# A nanobody against a cyanobacterial DUF952 protein

The starting design is a nanobody that meets its target, a DUF952 domain-containing protein from Cyanophyceae, with CDR2, CDR3 and a little framework.

Target: MLFHIVESTNWAAAKERGMYEPDSLAAEGFIHLSKEQQVSGTVERFYKGRSDLVILEIDPKLLQASLCYDQVPGHGVFPHLYGPLNLEAVVRVWTIDSFFDSLNQHK

Starting nanobody: QVQLQESGGGLVQAGGSLRLSCAKSGRDSSTFNMGWFRQAPGKEREFVAAIILIGDRKNYADSVKGRFTILRDKGMNTAYLQMNSLEPEDTAVYYCAAVEPPASFSENHAFWGQGTQVTVSS

Structure prediction before any mutation:
């Protein structure tokens, strides 16, 4: 499974539109995704202390846009989605706390 | 710490050209995407152009394609925006932005310059 961190209001707007197209897609040409083991680092580095976020759990087999794994200098290999995220690929939505609670339950 | 300084703005007649520069200091620029955004009075800030490390790609807003070119020097510390065939609708404050992946330009950890005014007279 792949993951994406997003503001809860932006996710709600995407559900109303029927497609997720963040503004950064135009600027960067892709949506940043995370592997499961990359989520904690991404939250700590960029989203620490935020309570207005959700984590999208994404089944890569259901993605319509092209998925590539790109080397990010200094940070390793990350999944990048080159196009909009079709909502059928989002199989679960987590709060930050519920995501990390779930990881602790599997130890 | 990362700092960005824009320069090259000014007043130009419609059909004219300007080149904006953005000098980045601080951390190694080879790990940063760089881009240009603009904000006209009473409007939200909008994307103009970006140069993306992954794939060495250049992206443009539809409104500027064919007229604007983003460039970056070999040292990676300076980005340029060549603006040709300027129109009055291009009048705005132009902001340089830099972001280290996996962060994106819309996130709180992008670095922004203070802006340079571009005014296109009819």
């Amino acid at each position: 499974m792949l993951f994406h961190i997003v503001e809860s209001t932006n996710w709600a707007a995407a559900k109303e539109r029927g497609m997720y197209e963040p503004d950064s897609l135009a600027a960067e040409g892709f949506i940043h995704l995370s592997k499961e083991q990359q989520v904690s680092g991404t939250v700590e580095r960029f989203y620490k202390g935020r309570s207005d976020l959700v984590i999208l759990e994404i089944d890569p087999k259901l993605l319509q846009a092209s998925l590539c794994y790109d080397q990010v200098p200094g940070h390793g290999v990350f999944p990048h989605l080159y196009g909009p995220l079709n909502l059928e690929a989002v199989v679960r939505v987590w709060t930050i706390d519920s995501f990390f609670d779930s990881l602790n339950q599997h130890k | 710490q990362v700092q960005l300084q824009e320069s090259g703005g000014g007043l130009v007649q419609a059909g004219g050209s300007l080149r904006l520069s953005c000098a980045k200091s601080g951390r190694d620029s080879s790990t940063f995407n760089m881009g240009w955004f603009r904000q006209a009075p009473g409007k939200e800030r909008e994307f103009v152009a970006a140069i993306i490390l992954i794939g060495d790609r250049k992206n443009y807003a539809d409104s500027v394609k064919g007229r604007f070119t983003i460039l970056r020097d070999k040292g990676m510390n300076t980005a340029y925006l060549q603006m040709n065939s300027l129109e009055p609708e291009d009048t705005a404050v132009y902001y340089c932005a830099a972001v280290e992946p996996p962060a994106s330009f819309s996130e709180n950890h992008a670095f922004w310059g203070q802006g340079t005014q571009v005014t296109v007279s009819s």

Numbering runs sequentially along each chain rather than by an antibody scheme. Structures and changes in binding alike are computed here, not measured.

The nanobody's Phe47, Ile52, Arg57, Asn59 and Phe105 gather around a helical stretch of the target, Ala26 to Glu28. In CDR3, Pro102, Ala103, Glu107 and His109 share an aromatic surface formed by the target's Phe46, Tyr47, His75 and Phe78. Each step makes its swaps in the running best, which stays in place unless the variant beats it.

## CDR3 and the aromatic surface

Step 1 combines A103F and N108I. Ala103 rests against target Phe46, while Asn108 has no settled partner. The variant should bind more tightly than the start, and it becomes the running best. Phe103 finds no lasting contact, but Ile108 lies against target Tyr47 and Leu53, plausibly covering a hydrophobic patch that asparagine left unused. Elsewhere, the nanobody's Arg45 pairs with target Asp23 and its Ile54 reaches target Pro73, while Pro102 leaves target Phe46.

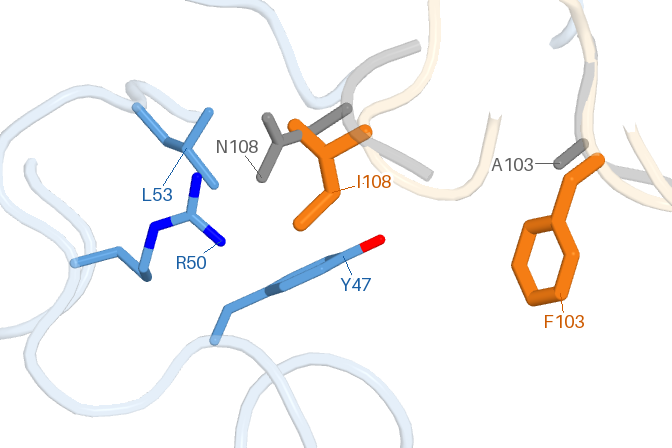
N108I and A103F near target Tyr47, Arg50 and Leu53, with the old binder laid onto the new pose, old side chains gray, new ones orange and target residues blue. These views use one predicted model apiece and draw its polar contacts as dashes; some don't hold up in repeat predictions, and the text doesn't count them.

Step 2 tries P101R and S106T. The backbone of Pro101 hydrogen-bonds to target His75, and Ser106 bonds to target Ser24. Under these swaps the interface is predicted to weaken. The variant has no dependable placement, so I cannot tell whether the long, charged arginine or the branched threonine is responsible.

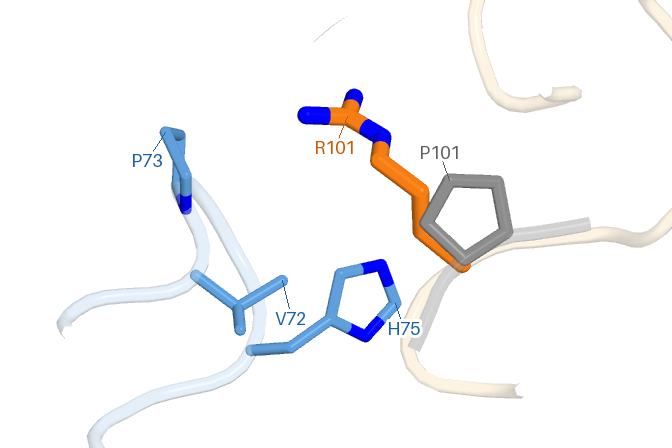
P101R beside target Val72, Pro73 and His75.

Step 3 is F103A alone, removing a ring with no steady partner. Should it be made, recognition is expected to continue much as before, so Phe103 stays. The alanine only grazes target Glu28. Since the ring is dispensable, the earlier gain probably belongs to N108I.

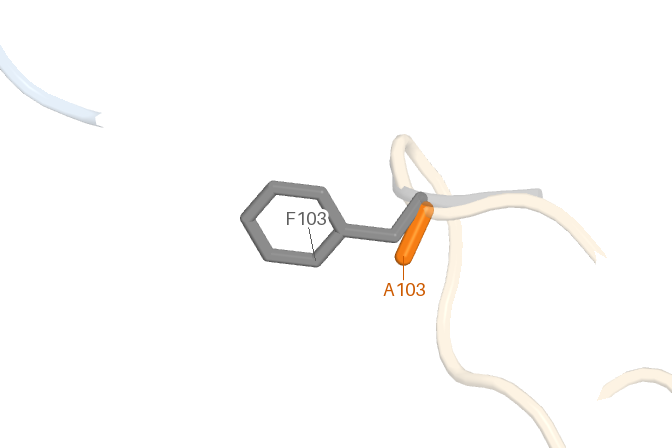
F103A, with no target residue close enough to be drawn.

Step 4 pairs S106E with H109L. Ser106 bonds to target Ser24, and His109 now both leans on and hydrogen-bonds to target Tyr47. The variant should bind about as well as the running best, and is not kept. Glu106 preserves the serine's bond, Leu109 turns to target Phe46, and Ile108 picks up target Arg50, but Phe105 loses its backbone bond to target Glu28. The gains and losses may simply cancel.

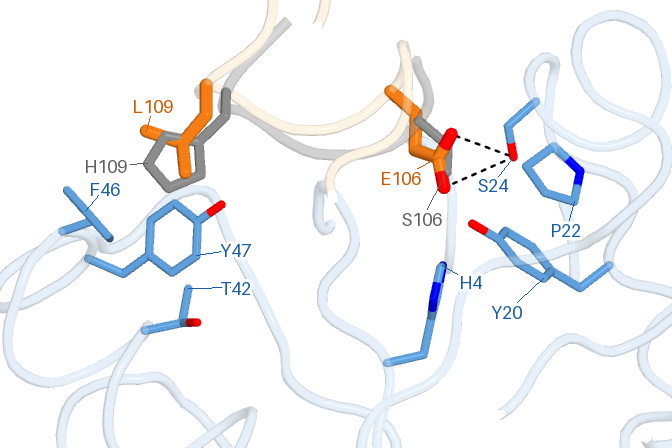
S106E and H109L among target residues including Ser24, Phe46 and Tyr47.

## CDR2 and the Ala27–Glu28 helix

Step 5 makes A50P and R57S. Ala50 just brushes target Ala27, and Arg57 hydrogen-bonds to the backbone of target Glu28. The modelled interface becomes much weaker, and no convincing pose emerges. Proline could distort the strand leading into CDR2, and serine is probably too short to reach as arginine does; either might be enough.

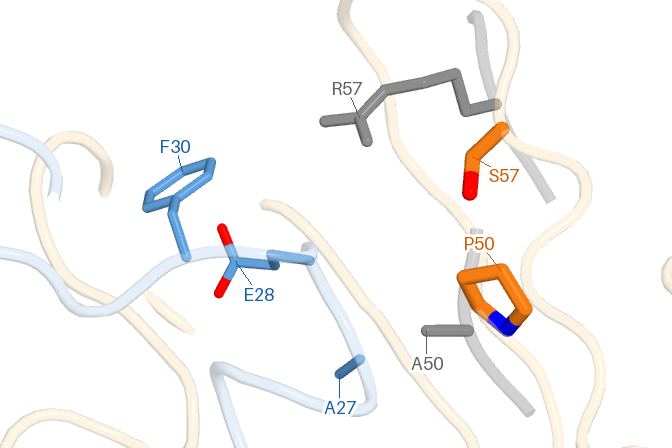
R57S and A50P near target Ala27, Glu28 and Phe30.

## CDR3 from position 104 to 109

Step 6 is H109T, replacing the histidine that lies on and bonds to target Tyr47. Recognition is predicted to be essentially unaltered, and His109 stays. Threonine hardly reaches the tyrosine, which suggests that the histidine's contact, tidy as it looks, contributes little.

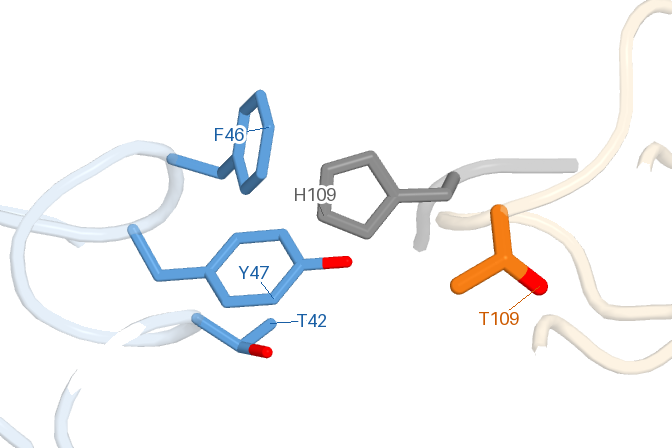
H109T beside target Thr42, Phe46 and Tyr47.

Step 7 is S104G. Ser104 sits at the edge of contact with target Ser24, Glu28 and His32. The S104G variant should bind more tightly, and it becomes the running best. Glycine only skims target Glu28 and His32, but farther along the loop Ile108 gains a backbone hydrogen bond to target Tyr47. I suspect that losing the side chain relieves crowding or allows a turn that seats the loop better.

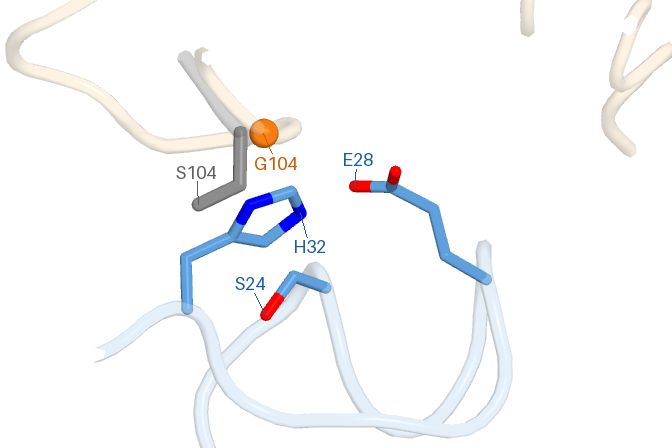
S104G near target Ser24, Glu28 and His32.

Step 8 brings I108N and H109F. Ile108 now covers target Ile5 and Leu53 besides its backbone bond to Tyr47, the residue His109 also engages. The interface is expected to become weaker. Asn108 hydrogen-bonds to target Glu7 and Arg50, while Phe109 takes over the patch of Ile5, Tyr47 and Leu53. The pose shifts, gaining contacts at target Ala27 and Glu28 but losing the framework contacts of Phe37 with target Asp23 and Glu44 with target Arg17. Covering the patch from the neighboring position apparently comes at a price.

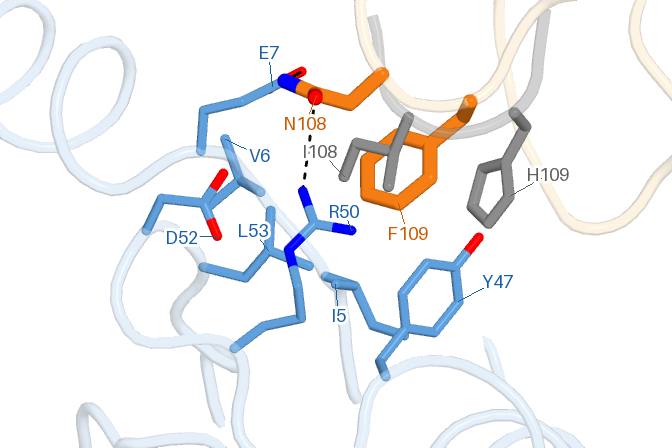
I108N and H109F with target residues including Ile5, Glu7, Tyr47, Arg50 and Leu53.

Step 9 combines E107R and I108A. Glu107 bonds to target Asn10 but lies against the like charge of target Glu7; Ile108 covers target Ile5 and Leu53. Predicted recognition stays about level, so neither swap is carried forward. Arg107 keeps the Asn10 bond, both new residues make backbone bonds to target Glu7, and His109 reaches target Ile5. Relief of charge repulsion may be offsetting the loss of isoleucine's bulk.

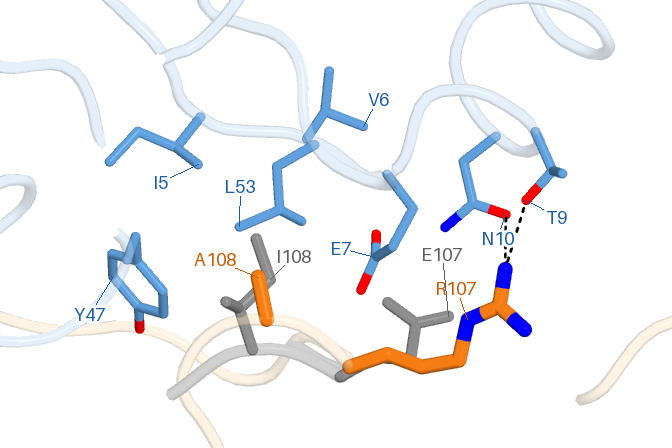
I108A and E107R near target Ile5, Glu7, Asn10, Tyr47 and Leu53.

## Phe105 and its surroundings

Step 10 tries F105L and I108G. Phe105 lies across target Ala27 and Glu28, with backbone bonds to Ser24 and Glu28, and Ile108 fills the target's Ile5–Leu53 patch. This variant should bind far less tightly than the running best. Leu105 retains only the Glu28 backbone bond, and Gly108 scarcely meets the surface. Glu107 moves from target Glu7 to Ser24, but that seems poor compensation for stripping two hydrophobic anchors at once.

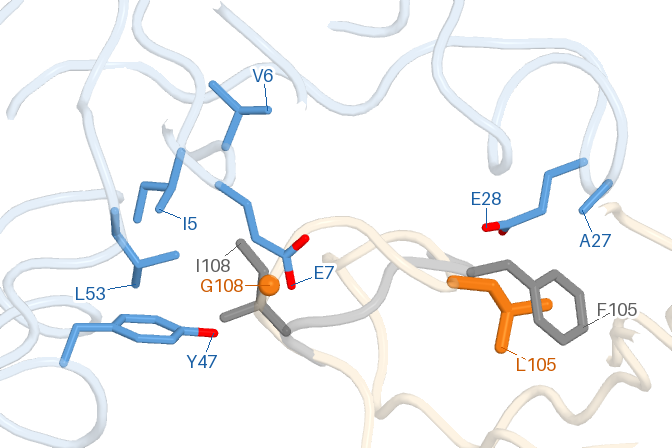
I108G and F105L with target residues including Ile5, Ala27, Glu28 and Leu53.

Step 11 makes A50S and F105Y, adding a hydroxyl to each of two residues by target Ala27: Ala50 grazes it, and Phe105 covers it along with Glu28. The computed interface becomes much weaker. Ser50 bonds to the Ala27 backbone, and Tyr105 keeps the ring contacts but loses the backbone bonds. The pose shifts, and despite new contacts elsewhere, the nanobody's Phe37, Glu44 and Arg45 let go of target Asp23 and Arg17. This corner may be too snug for extra polar atoms.

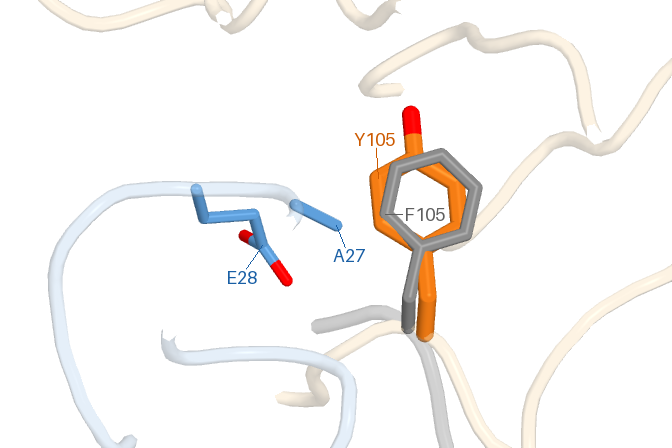
F105Y against target Ala27 and Glu28.

Step 12 pairs R57L with F105E. In the running best Arg57 only brushes target Glu28, while Phe105 lies against it. Recognition is predicted to deteriorate sharply, and the complex cannot be placed with any confidence. Putting a carboxylate beside target Glu28 while removing a nearby positive charge is a likely cause, as is losing the ring.

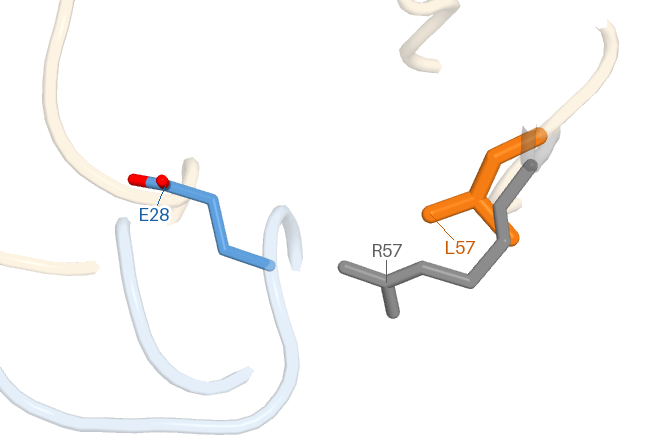
R57L near target Glu28, with the variant laid onto the earlier design's pose.

## The flanks of CDR3 and the CDR2 edge

Step 13 combines P101L and I108F. Pro101 makes its backbone bond to target His75, and Ile108 contacts target Ile5, Tyr47 and Leu53. The variant should bind more tightly, and both swaps enter the running best. Phe108 spreads over target Ile5, Val6, Glu7, Tyr47 and Leu53. Leu101 lightly touches target Val72 and His75, and the nanobody's Ile54 now reaches Val72 too. Broader hydrophobic cover may explain the gain, though I cannot assign it to either swap.

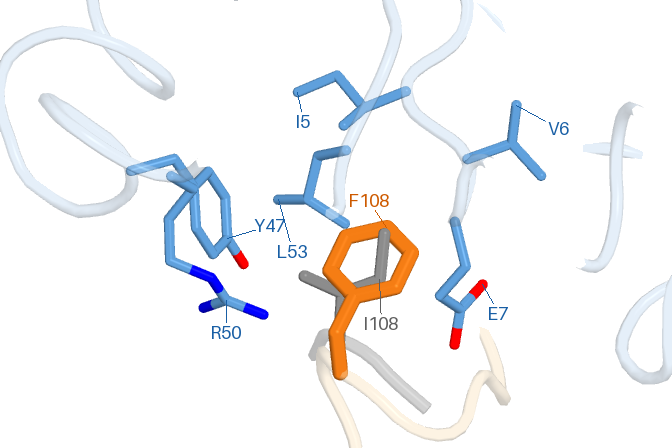
I108F against target Ile5, Val6, Glu7, Tyr47, Arg50 and Leu53.

Step 14 brings I52F and L101V. Ile52 rests on target Glu28, and Leu101 skims target Val72 and His75. Under these swaps the interface is expected to weaken. Phe52 still meets Glu28 and Val101 settles against His75, but Ile54 loses target Val72 and Arg57 loses the bond it had regained to the Glu28 backbone. The larger ring may be nudging CDR2 out of place.

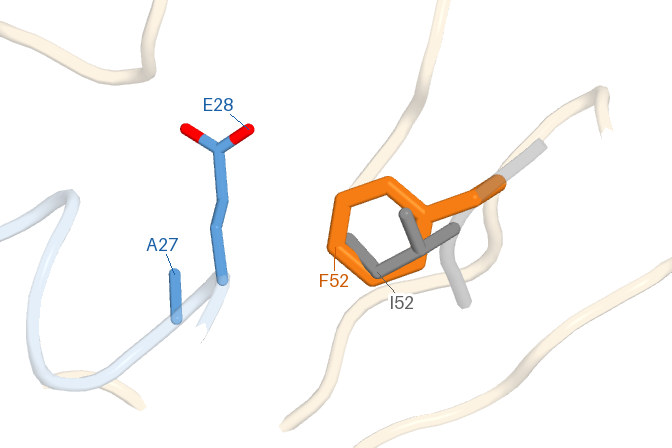
I52F beside target Ala27 and Glu28.

Step 15 makes E107R and F108I. Glu107 still sits near the like charge of target Glu7, and Phe108 spans the patch from target Ile5 to Leu53. Recognition is predicted to improve, and this becomes the running best. Arg107 only grazes Glu7, with no salt bridge, and Ile108 keeps the ring's contacts except Tyr47. Removing the repulsion is the likeliest benefit, which would fit step 9, although neither step tests E107R alone.

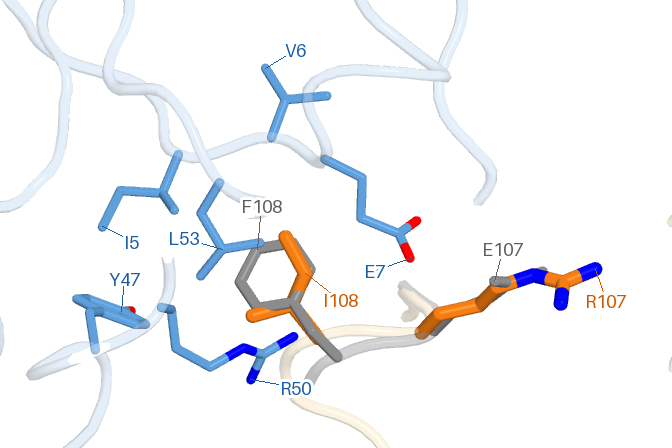
F108I and E107R near target Ile5, Val6, Glu7, Tyr47, Arg50 and Leu53.

Step 16 is N59D, at the asparagine that hydrogen-bonds to the backbone of target Ala27. The N59D variant should bind less tightly than the running best. Aspartate loses the bond and stays only loosely near target Ala27 and Glu28, though Phe103 gains target Thr42. The chemistry offers a ready explanation: a carboxylate cannot donate to a backbone carbonyl, and it brings negative charge toward Glu28.

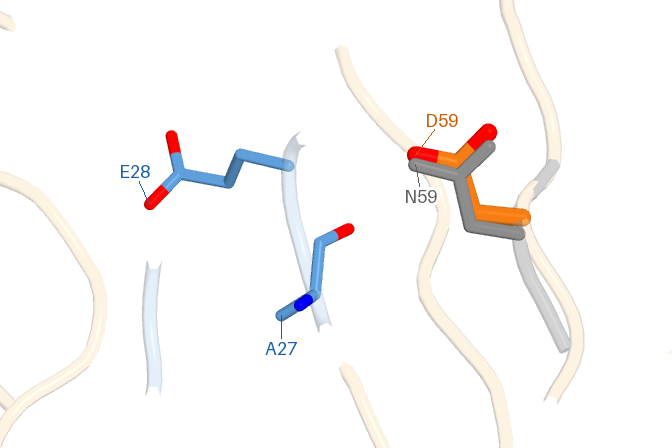
N59D beside target Ala27 and Glu28.

Step 17 tries I52L and R107V. Ile52 lies against target Glu28, and Arg107 is at the fringe of target Glu7. The modelled interface becomes much weaker. Both replacements keep similar contacts, but Arg57 again loses its bond to the Glu28 backbone, and Ile108 loses target Val6. Isoleucine's shape may help position CDR2, and arginine may offer favorable charge at a distance, but the contacts do not explain so large a drop.

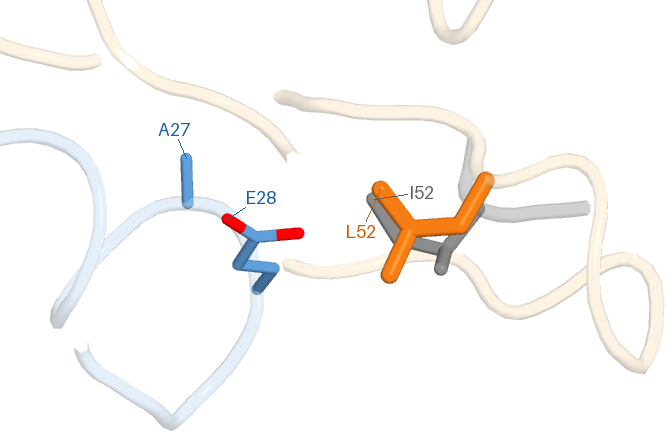
I52L beside target Ala27 and Glu28.

Step 18 combines P102L and G104M. Pro102 nestles against target His75 and Phe78 with a backbone bond to His32, while Gly104 skims target Glu28 and His32. Recognition is expected to deteriorate greatly, and no reliable pose is found. The loop probably suffers from losing proline's rigidity, from bulk where even serine did worse than glycine, or from both.

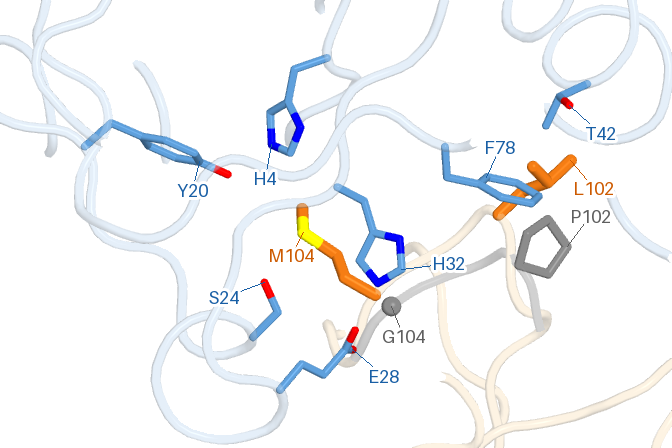
P102L and G104M among target residues including Ser24, Glu28, His32 and Phe78.

## What the target asks of a binder

The best design overall comes from step 15 and carries P101L, A103F, S104G, E107R and N108I. It is predicted to bind far better than the start, with a confidently modelled interface.

Final nanobody: QVQLQESGGGLVQAGGSLRLSCAKSGRDSSTFNMGWFRQAPGKEREFVAAIILIGDRKNYADSVKGRFTILRDKGMNTAYLQMNSLEPEDTAVYYCAAVELPFGFSRIHAFWGQGTQVTVSS

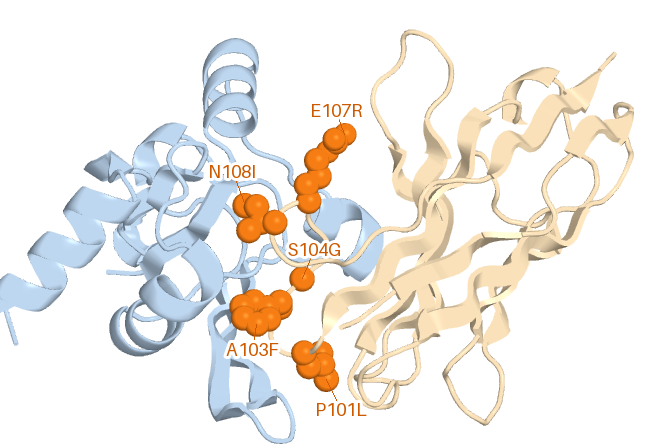
The final complex, with the target pale blue, the binder pale orange and side chains that differ from the start as orange spheres.

At the target's Ala26–Glu28 stretch, the predictions favor keeping the nanobody's original arrangement: Phe47, Ile52 and Phe105 for nonpolar cover, a small Ala50, and Arg57 and Asn59 to bond with the target backbone. Every variant that altered position 50, 52, 57, 59 or 105 fared worse, though only N59D was tested alone. Beside this patch, framework Phe37 and Glu44 hold target Asp23 and Arg17.

In CDR3, they favor a substantial hydrophobic side chain at 108, isoleucine or phenylalanine, over target Ile5 and Leu53, and arginine rather than glutamate at 107 near target Glu7. Glycine suits 104, Pro102 fits against target His75 and Phe78, and Leu101 joins Ile54 at target Val72. Positions 103 and 109 are more forgiving.

The things to avoid, on these predictions, are negative charge near target Glu7 or Glu28, bulk at 104, and new hydrogen bonds that come at the cost of the pose and its framework contacts.